The target was a DUF4440 domain-containing protein from Bacillaceae.

Target sequence: MRLIEEILKEYYQSWNDGFKTKDDSKIRSFMSSSFTGYWAFSDIEKPEVYDYHYDIINVLNQYDGNTIKEFNVISKIERKEGKNFLIIGTETSKITGAIHSAKCMYVWRLENDKWKLVREYIEMEN

Starting antibody Fv: VH: QITLKESGPTLVKPTQTLTLTCTFSGFPSLPSLTIDSWIRQPPGKALEWLALIKYNDKKYNNPSLKSRLTVTKDTSKNQVVLTMTNMDPVDTATYYCARGVYVNVFYYWGQGTLVTVSS VL: DIQMTQSPSSLSTSVGDRVTITCRASQGIDKALAWYQQKPGKAPKLLIYEASKLLSGVASRFSGSGSGTDFTFTISSLQPEDVATYFCQQTLTDLITFGQGTKLEIK

This is the structural model for those sequences.
């Protein structure tokens, strides 16, 4: 069984590669078919909701290939006898030379011996 | 494929109000850190920034034109609208919309639309 | 407002020559500067951001340098397709300002 920290590193590398290649296939390989995502700003009342089918390629196309995202874990809560993790952390993004941050909560679950991202909540700082 | 398209009148009489619409295609429906700007260029002259609107609805206008300019967005239509009042022949220019992400650097530009102000 | 002054206003040189264009800000802007290329009849195209960072897919003959108030854009070896007007833009503030442009031609 691989450490969740290794999976998180590979997940973020898949995004950083995707900004260069404009290819979402590695990113999607980490996602559960049950995936649900939420996007918000810190002062917005209602998050935007999306699922496994959201258009990741279009998200990648919004950003220059030099875009880099990193994730720093704040809290990691093991659940379901090590088969599920609730992770809270900070995503920092270098976008056109500027640093932006978001607070993120992730649910990762073991599915058929593979770690899958089931849920994300991303709250972007204004 | 990501594209921006300016639309609106190409001929405007002096004192009239110009309304231009920028339509964004090929962008996702999810919220993003967009910065949408209007920039004009008189024939043979420099670029002049007009106004911008950010993902968080903050708006900025060129101080030399501020009372003449209104920028709004309609995320349901993927559109940003510029209104410029009291048009004058010196406002004859090609008008561009442009988009950046988080930083005031514009990755994407429309093809531009020439607006002529003439009686 | 932060005024951007470009020099020269126009330049005529030969294929293969090194081209240098300067941009000066009226106050310090750190590295918050972008360079755009505009070919005749076309919209501007971003080449460089953060004073020296090439946008993905931009040819390596283009470069930028500088910090504070003085910035330089360089084409190491001019190609025929580089005929264009080049603009700098400060990116520090939300009150956007462009340089007046430099028209580049081939002899």
């Amino acid at each position: 069984m691989r450490l969740i920290e290794e999976i998180l590193k590979e997940y973020y590398q898949s995004w950083n590669d995707g900004f260069k290649t404009k290819d979402d296939s590695k990113i999607r390989s980490f996602m559960s078919s049950s995936f649900t995502g939420y996007w918000a700003f810190s002062d917005i009342e209602k998050p935007e909701v999306y699922d496994y089918h959201y258009d990741i390629i279009n998200v990648l196309n919004q950003y220059d290939g030099n875009t880099i995202k990193e994730f720093n874990v704040i809290s990691k809560i093991e659940r379901k006898e090590g088969k599920n993790f609730l992770i809270i952390g900070t995503e920092t993004s270098k976008i056109t030379g500027a640093i932006h941050s978001a607070k993120c909560m992730y649910v990762w679950r073991l599915e058929n011996d593979k770690w899958k991202l089931v849920r994300e909540y991303i709250e972007m700082e204004n | 494929q990501i594209t921006l398209k300016e639309s609106g009148p190409t001929l405007v009489k002096p004192t009239q109000t110009l309304t231009l619409t920028c339509t964004f295609s090929g962008f996702p429906s999810l919220p993003s850190l967009t910065i949408d700007s209007w920039i004009r260029q008189p024939p043979g002259k420099a670029l002049e920034w007009l106004a911008l609107i950010k993902y968080n609805d903050k708006k900025y206008n060129n101080p030399s034109l501020k009372s003449r300019l209104t920028v709004t967005k309609d995320t349901s239509k993927n559109q940003v609208v510029l209104t410029m009042t009291n048009m004058d022949p010196v406002d004859t220019a090609t008008y561009y919309c442009a988009r950046g992400v988080y930083v005031n650097v514009f990755y994407y530009w429309g093809q531009g639309t020439l607006v002529t102000v003439s009686s | 407002d932060i005024q951007m002054t470009q020099s020269p206003s126009s330049l005529s040189t030969s294929v293969g020559d090194r081209v240098t264009i300067t941009c000066r800000a009226s106050q310090g802007i750190d590295k918050a500067l972008a360079w755009y290329q505009q070919k005749p009849g076309k919209a501007p195209k971003l080449l460089i951001y953060e004073a020296s960072k090439l946008l993905s897919g931009v040819a390596s003959r283009f470069s930028g340098s500088g910090s504070g108030t003085d910035f330089t854009f360089t084409i190491s070896s001019l190609q025929p397709e580089d005929v264009a007007t080049y603009f700098c833009q400060q990116t520090l503030t939300d009150l956007i300002t462009f340089g007046q442009g430099t028209k580049l031609e081939i002899k």

All structures and binding effects described here were a prediction model's estimates, presumably reasonable ones, and none was measured.

The first step made the framework edit VL Y49→L (numbering is sequential along each chain). The starting antibody could not be placed reliably on the target, so the tyrosine had no assignable partners. The variant ranked worse and was dropped. Its placement was also uncertain, so contacts could not explain the cost of trading an aromatic ring and hydroxyl for leucine.

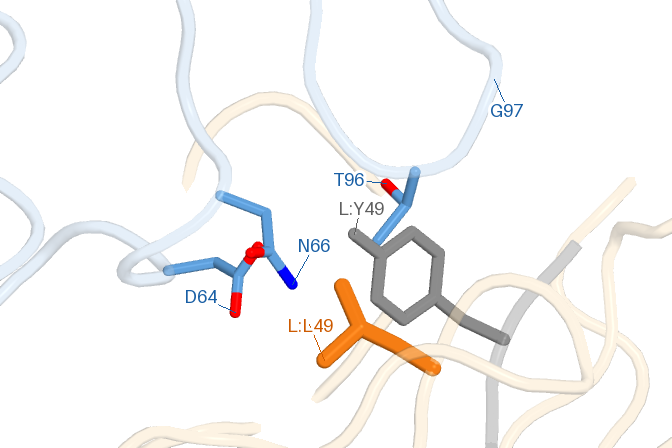
VL Y49→L, with the old side chain in gray, the new one in orange, and target D64, N66, T96 and G97 in blue. Throughout, dashed lines are the polar contacts of just the one model drawn; the text goes by what most predictions agree on, which may be fewer bonds.

Step 2 introduced a positive charge into CDR-H1 with VH L33→R, replacing a leucine whose contacts were unknown. The edit was predicted to be harmless but no help. The binding mode stayed unresolved, and the starting design remained the parent sequence.

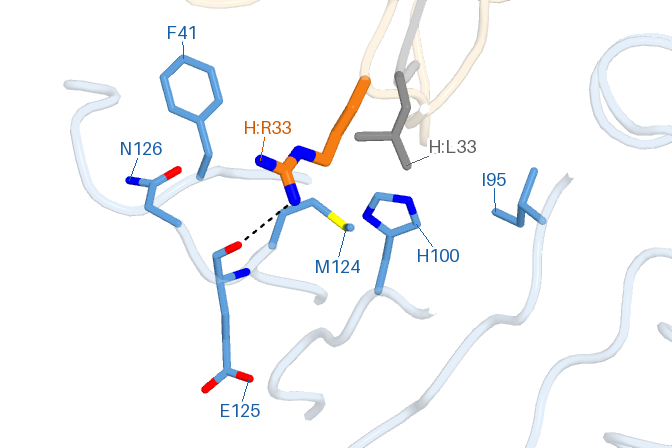
VH L33→R, shown with target F41, I95, H100 and M124.

Step 3 combined VH F27→Y in CDR-H1 with VH V103→F in CDR-H3, adding a hydroxyl at one position and bulk at the other. Neither old residue had defined partners. The pair scored below the parent sequence, and no dependable complex emerged to suggest which edit was responsible.

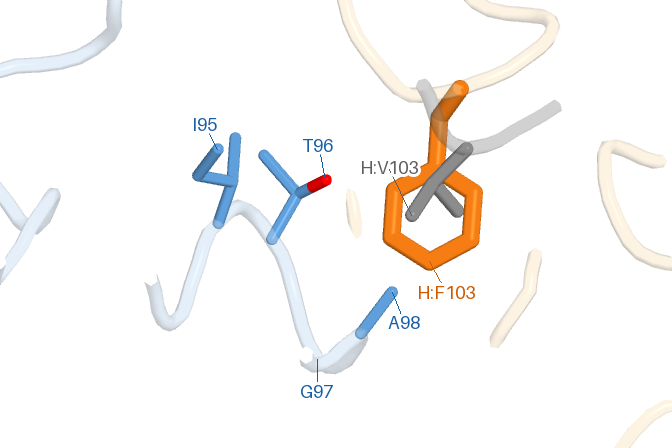
VH V103→F, shown with target I95, T96, G97 and A98.

In step 4, VH S32→Q lengthened a small polar side chain in CDR-H1, again one without known contacts. It came out behind in the prediction. The structure remained too uncertain to supply a reason.

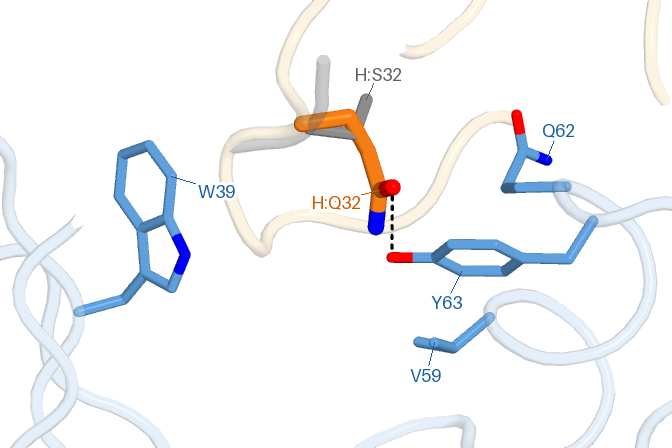
VH S32→Q, shown with target W39, V59, Q62 and Y63.

Step 5 made the edit VL L55→V in CDR-L2, where the leucine's partners were likewise undefined. The variant ranked about level with the parent sequence and was not kept. Exchanging one aliphatic side chain for a shorter one left the antibody's placement unsettled.

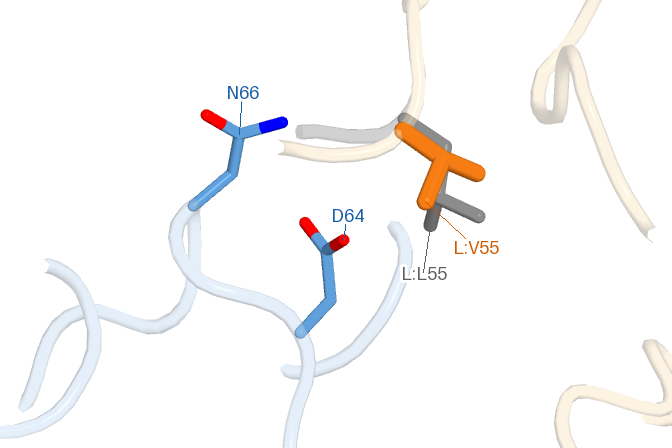
VL L55→V, shown with target D64 and N66.

Step 6 gave the same position an aromatic side chain, VL L55→Y. Predicted affinity increased greatly, and the variant became the parent sequence. The complex was now modelled with confidence, with VL Y55 resting against target D64. A broad ring with a polar tip probably suited this polar target loop better than leucine or valine did. With the whole interface now defined, however, the gain may have reached beyond that contact.

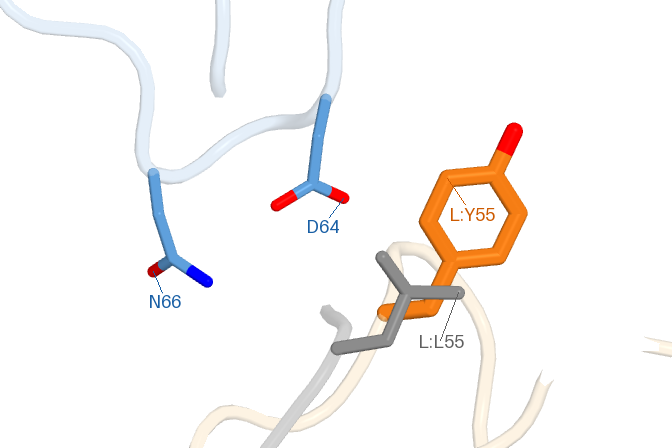
VL L55→Y, shown with target D64 and N66.

Step 7, VH V101→L, enlarged a CDR-H3 valine that lay against target Y63. The variant scored far below the parent sequence. It no longer had a reliable placement, so the leucine's contacts could not be read. One possibility was that the loop, in this sequence context, could not accommodate the different shape.

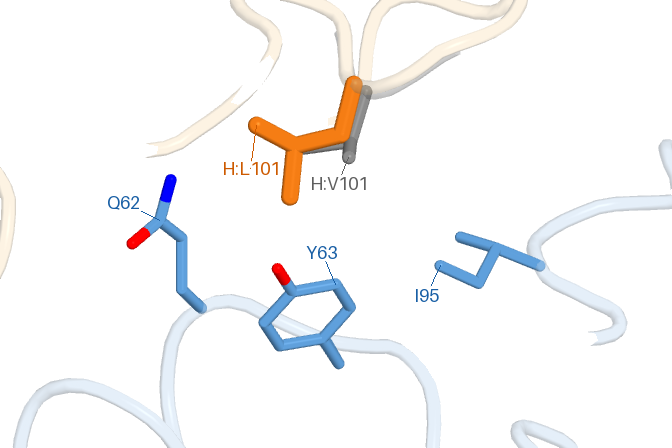
VH V101→L, shown with target Q62, Y63 and I95.

Step 8 paired VH P31→I with VH Y102→N. The proline had touched target W39 and E48, while the tyrosine had lain along target I95, A98, I99 and H100 and hydrogen-bonded to the I99 backbone. Together the edits were predicted to be harmful. VH I31 retained only target W39, and VH N102 touched target I95 and bonded to the backbone of I95 and A98. CDR-H2 gained contacts, but others with target Y63, D64 and N66 disappeared. The new hydrogen bonds perhaps failed to make up for the lost packing, though neither edit was isolated.

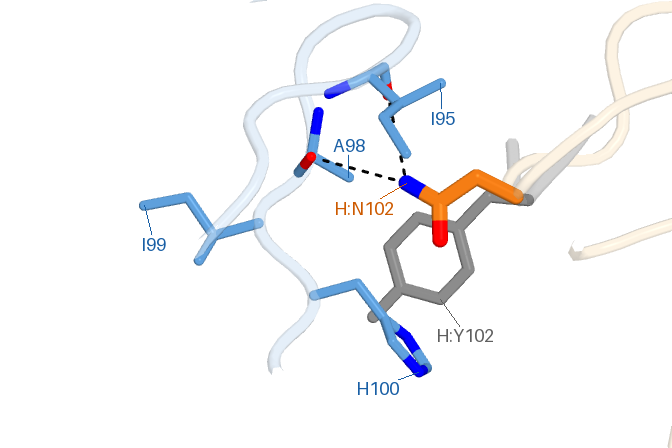
VH Y102→N, shown with target I95, A98, I99 and H100.

In step 9, VH P28→S replaced a CDR-H1 proline that sat against the helical target residues N58, V59 and Q62. This variant came out ahead in the prediction and became the parent sequence. Serine kept target N58 and V59 but gained no partner, so contacts alone did not explain the improvement. Releasing proline's backbone constraint may have let the loop settle more comfortably beside the helix.

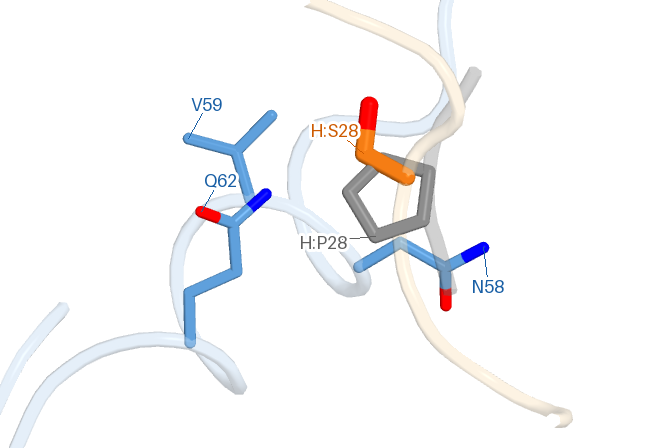
VH P28→S, shown with target N58, V59 and Q62.

Step 10 made the edits VH L30→S and VH Y102→S. The leucine had contacted target W39, E48, Y50 and Y54, and the tyrosine still covered target I95 and A98 through H100. Predicted affinity decreased sharply. VH S30 only grazed target E48 and V59, while VH S102 kept target I95 and H100, hydrogen-bonding to the former's backbone and to the latter. Elsewhere, the losses included the backbone bond from VL L54 to target N66. The serines were probably too small and polar to cover these largely aromatic and aliphatic surfaces, although their separate costs were unknown.

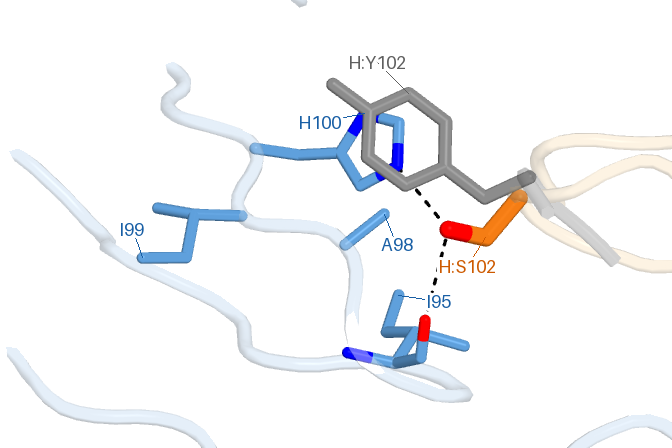
VH Y102→S, shown with target I95, A98, I99 and H100.

Step 11 joined VH Y107→M in CDR-H3 with VL K53→T in CDR-L2. The tyrosine had touched target Y63, D64 and T96, with a hydrogen bond to T96, whereas the lysine had merely brushed target N66. The pair ranked better, and both edits entered the parent sequence. VH M107 leaned on target D64 alone, and VL T53 remained at the fringe of target N66. These sparser contacts did not account for the gain. A more flexible side chain in VH or the removal of a charge in VL could have contributed.

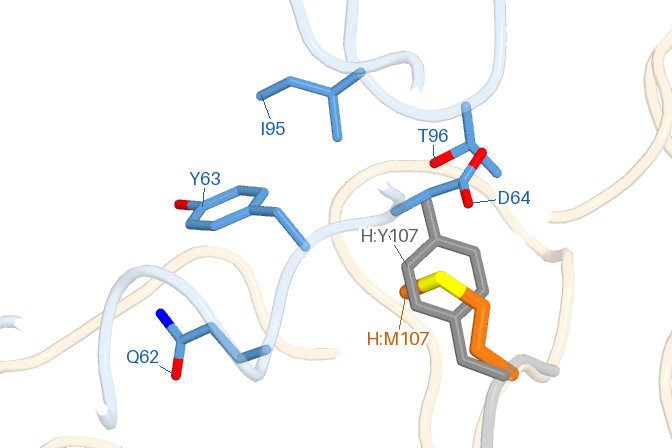
VH Y107→M, shown with target Y63, D64 and T96.

Step 12 exchanged tyrosines for asparagines through VH Y108→N and VL Y55→N. In CDR-H3, VH Y108 had pressed against target Q62 and bonded to the backbone of target N61, while VL Y55 had rested on target D64. The result scored below the parent sequence. Both asparagines scarcely reached those partners, and contacts shifted in CDR-H1 and CDR-H3. Polarity without the ring's length and surface seemed insufficient at one or both positions.

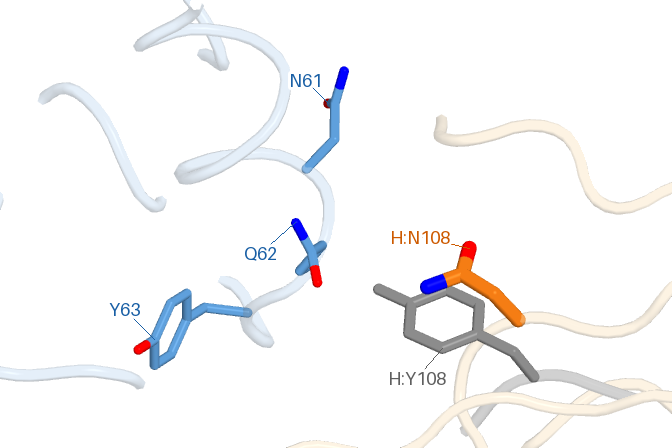
VH Y108→N, shown with target N61, Q62 and Y63.

Step 13 added positive charges with VH M107→K and VL S56→R. The methionine had touched target D64. The serine had hydrogen-bonded to that aspartate through both backbone and side chain, and also to the backbone of target G65. The variant ranked far worse. No trustworthy complex remained, despite the apparent charge match with target D64. Arginine may have been too long for the close bonding that serine allowed, or lysine may have fitted poorly in the methionine's place.

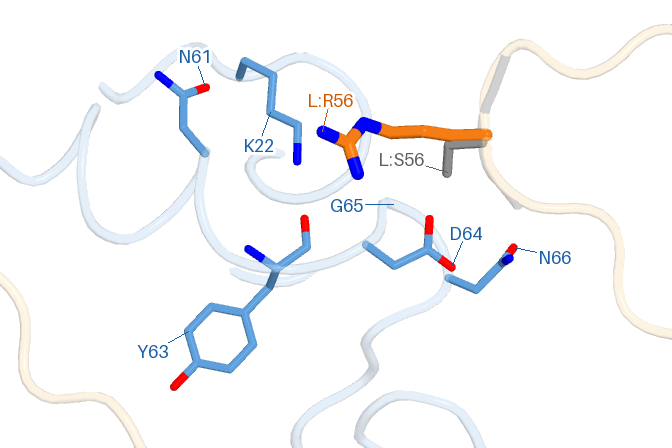
VL S56→R, with the variant laid onto the earlier design's pose, shown with target Y63, D64, G65 and N66.

Step 14 combined VH Y55→F in CDR-H2 with VH V101→G. The tyrosine had met target F41, and the valine had contacted target Y63 while its backbone bonded to target T96. The pair was predicted to be very harmful. VH F55 still met target F41, but VH G101 held no lasting contact, and neighbouring VH Y102 lost its hold on target I99. New backbone bonds from CDR-H1 to target N58 did not compensate. Glycine may have loosened CDR-H3, although a cost from the missing hydroxyl could not be excluded.

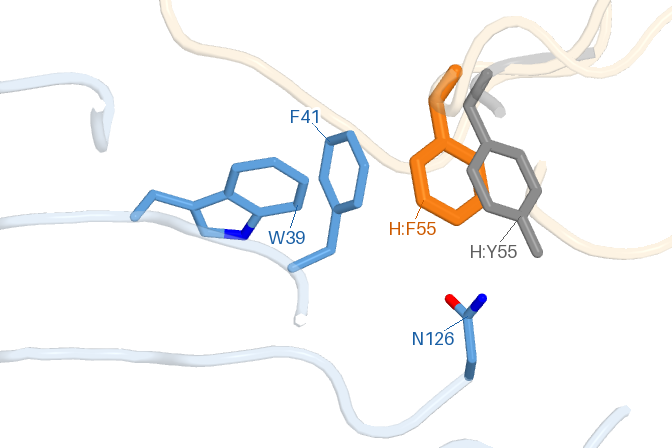
VH Y55→F, shown with target W39, F41 and N126.

Step 15 brought together VH V101→L and VH V103→S. The first valine had engaged target Y63 and, through its backbone, T96, while the second had lain against that threonine. Predicted affinity increased, and both edits were kept. VH L101 reached target Q62 as well as Y63, and VH S103 hydrogen-bonded to target T96. Between them, VH Y102 gave up target A98 and its bond to I99, gaining contact with Y63 and a backbone bond to H100. The same leucine had scored far below the parent sequence in step 7, so its effect apparently depended on context, supplied either by the serine or by the edits retained in between.

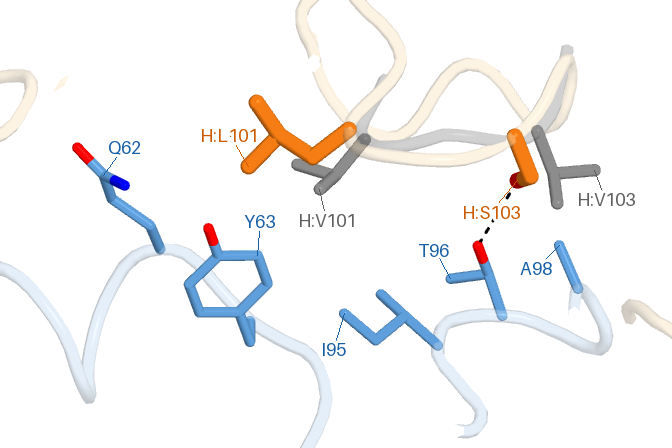
VH V101→L and VH V103→S, shown with target Q62, Y63, I95, T96 and A98.

That variant was the best overall, ranking far better than the start and having a confidently modelled interface. It carried P28→S, V101→L, V103→S and Y107→M in VH, and K53→T and L55→Y in VL.

Final sequence: VH: QITLKESGPTLVKPTQTLTLTCTFSGFSSLPSLTIDSWIRQPPGKALEWLALIKYNDKKYNNPSLKSRLTVTKDTSKNQVVLTMTNMDPVDTATYYCARGLYSNVFMYWGQGTLVTVSS VL: DIQMTQSPSSLSTSVGDRVTITCRASQGIDKALAWYQQKPGKAPKLLIYEASTLYSGVASRFSGSGSGTDFTFTISSLQPEDVATYFCQQTLTDLITFGQGTKLEIK

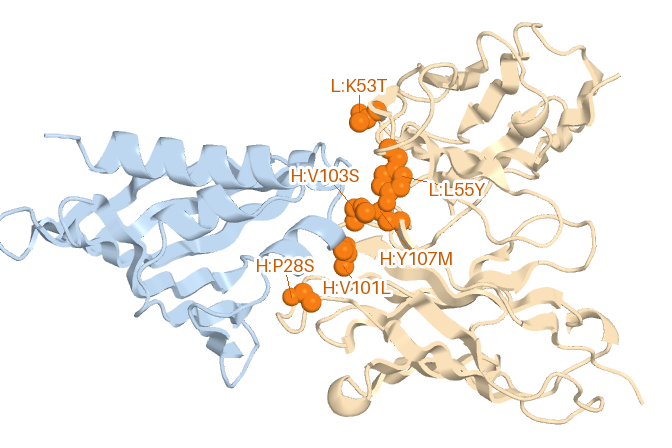
The whole final complex, with the target in pale blue, the binder in pale orange, and side chains that differ from the start as orange spheres.

Taken together, the predictions favored a binder that met the target's D64 to N66 loop with aromatic rings and short-range hydrogen bonds. Tyrosine at VL 55 had the clearest support from a single edit. Beside it, small polar VL S56 bonded to target D64 and G65, and VL Y49 bonded to target D64 and N66, which a leucine side chain could not do. Along the target helix, the preferred design had serine rather than proline at VH 28 and kept tyrosine at VH 108.

The more hydrophobic surfaces were best served by substantial side chains: VH L30 on target Y50 and Y54, VH P31 and L33 on target W39, VH Y55 on target F41, and VH Y102 among target Y63, I95, H100 and M124. Around target Y63 and T96, the favored combination was aliphatic VH L101, small polar VH S103 and uncharged VH M107, with the leucine faring well only in that company.

The predictions disfavored shrinking the large contact residues to serine or asparagine, placing glycine at VH 101, and crowding target D64 with long positive side chains. Those warnings came from paired edits, so they applied most firmly to the combinations tried.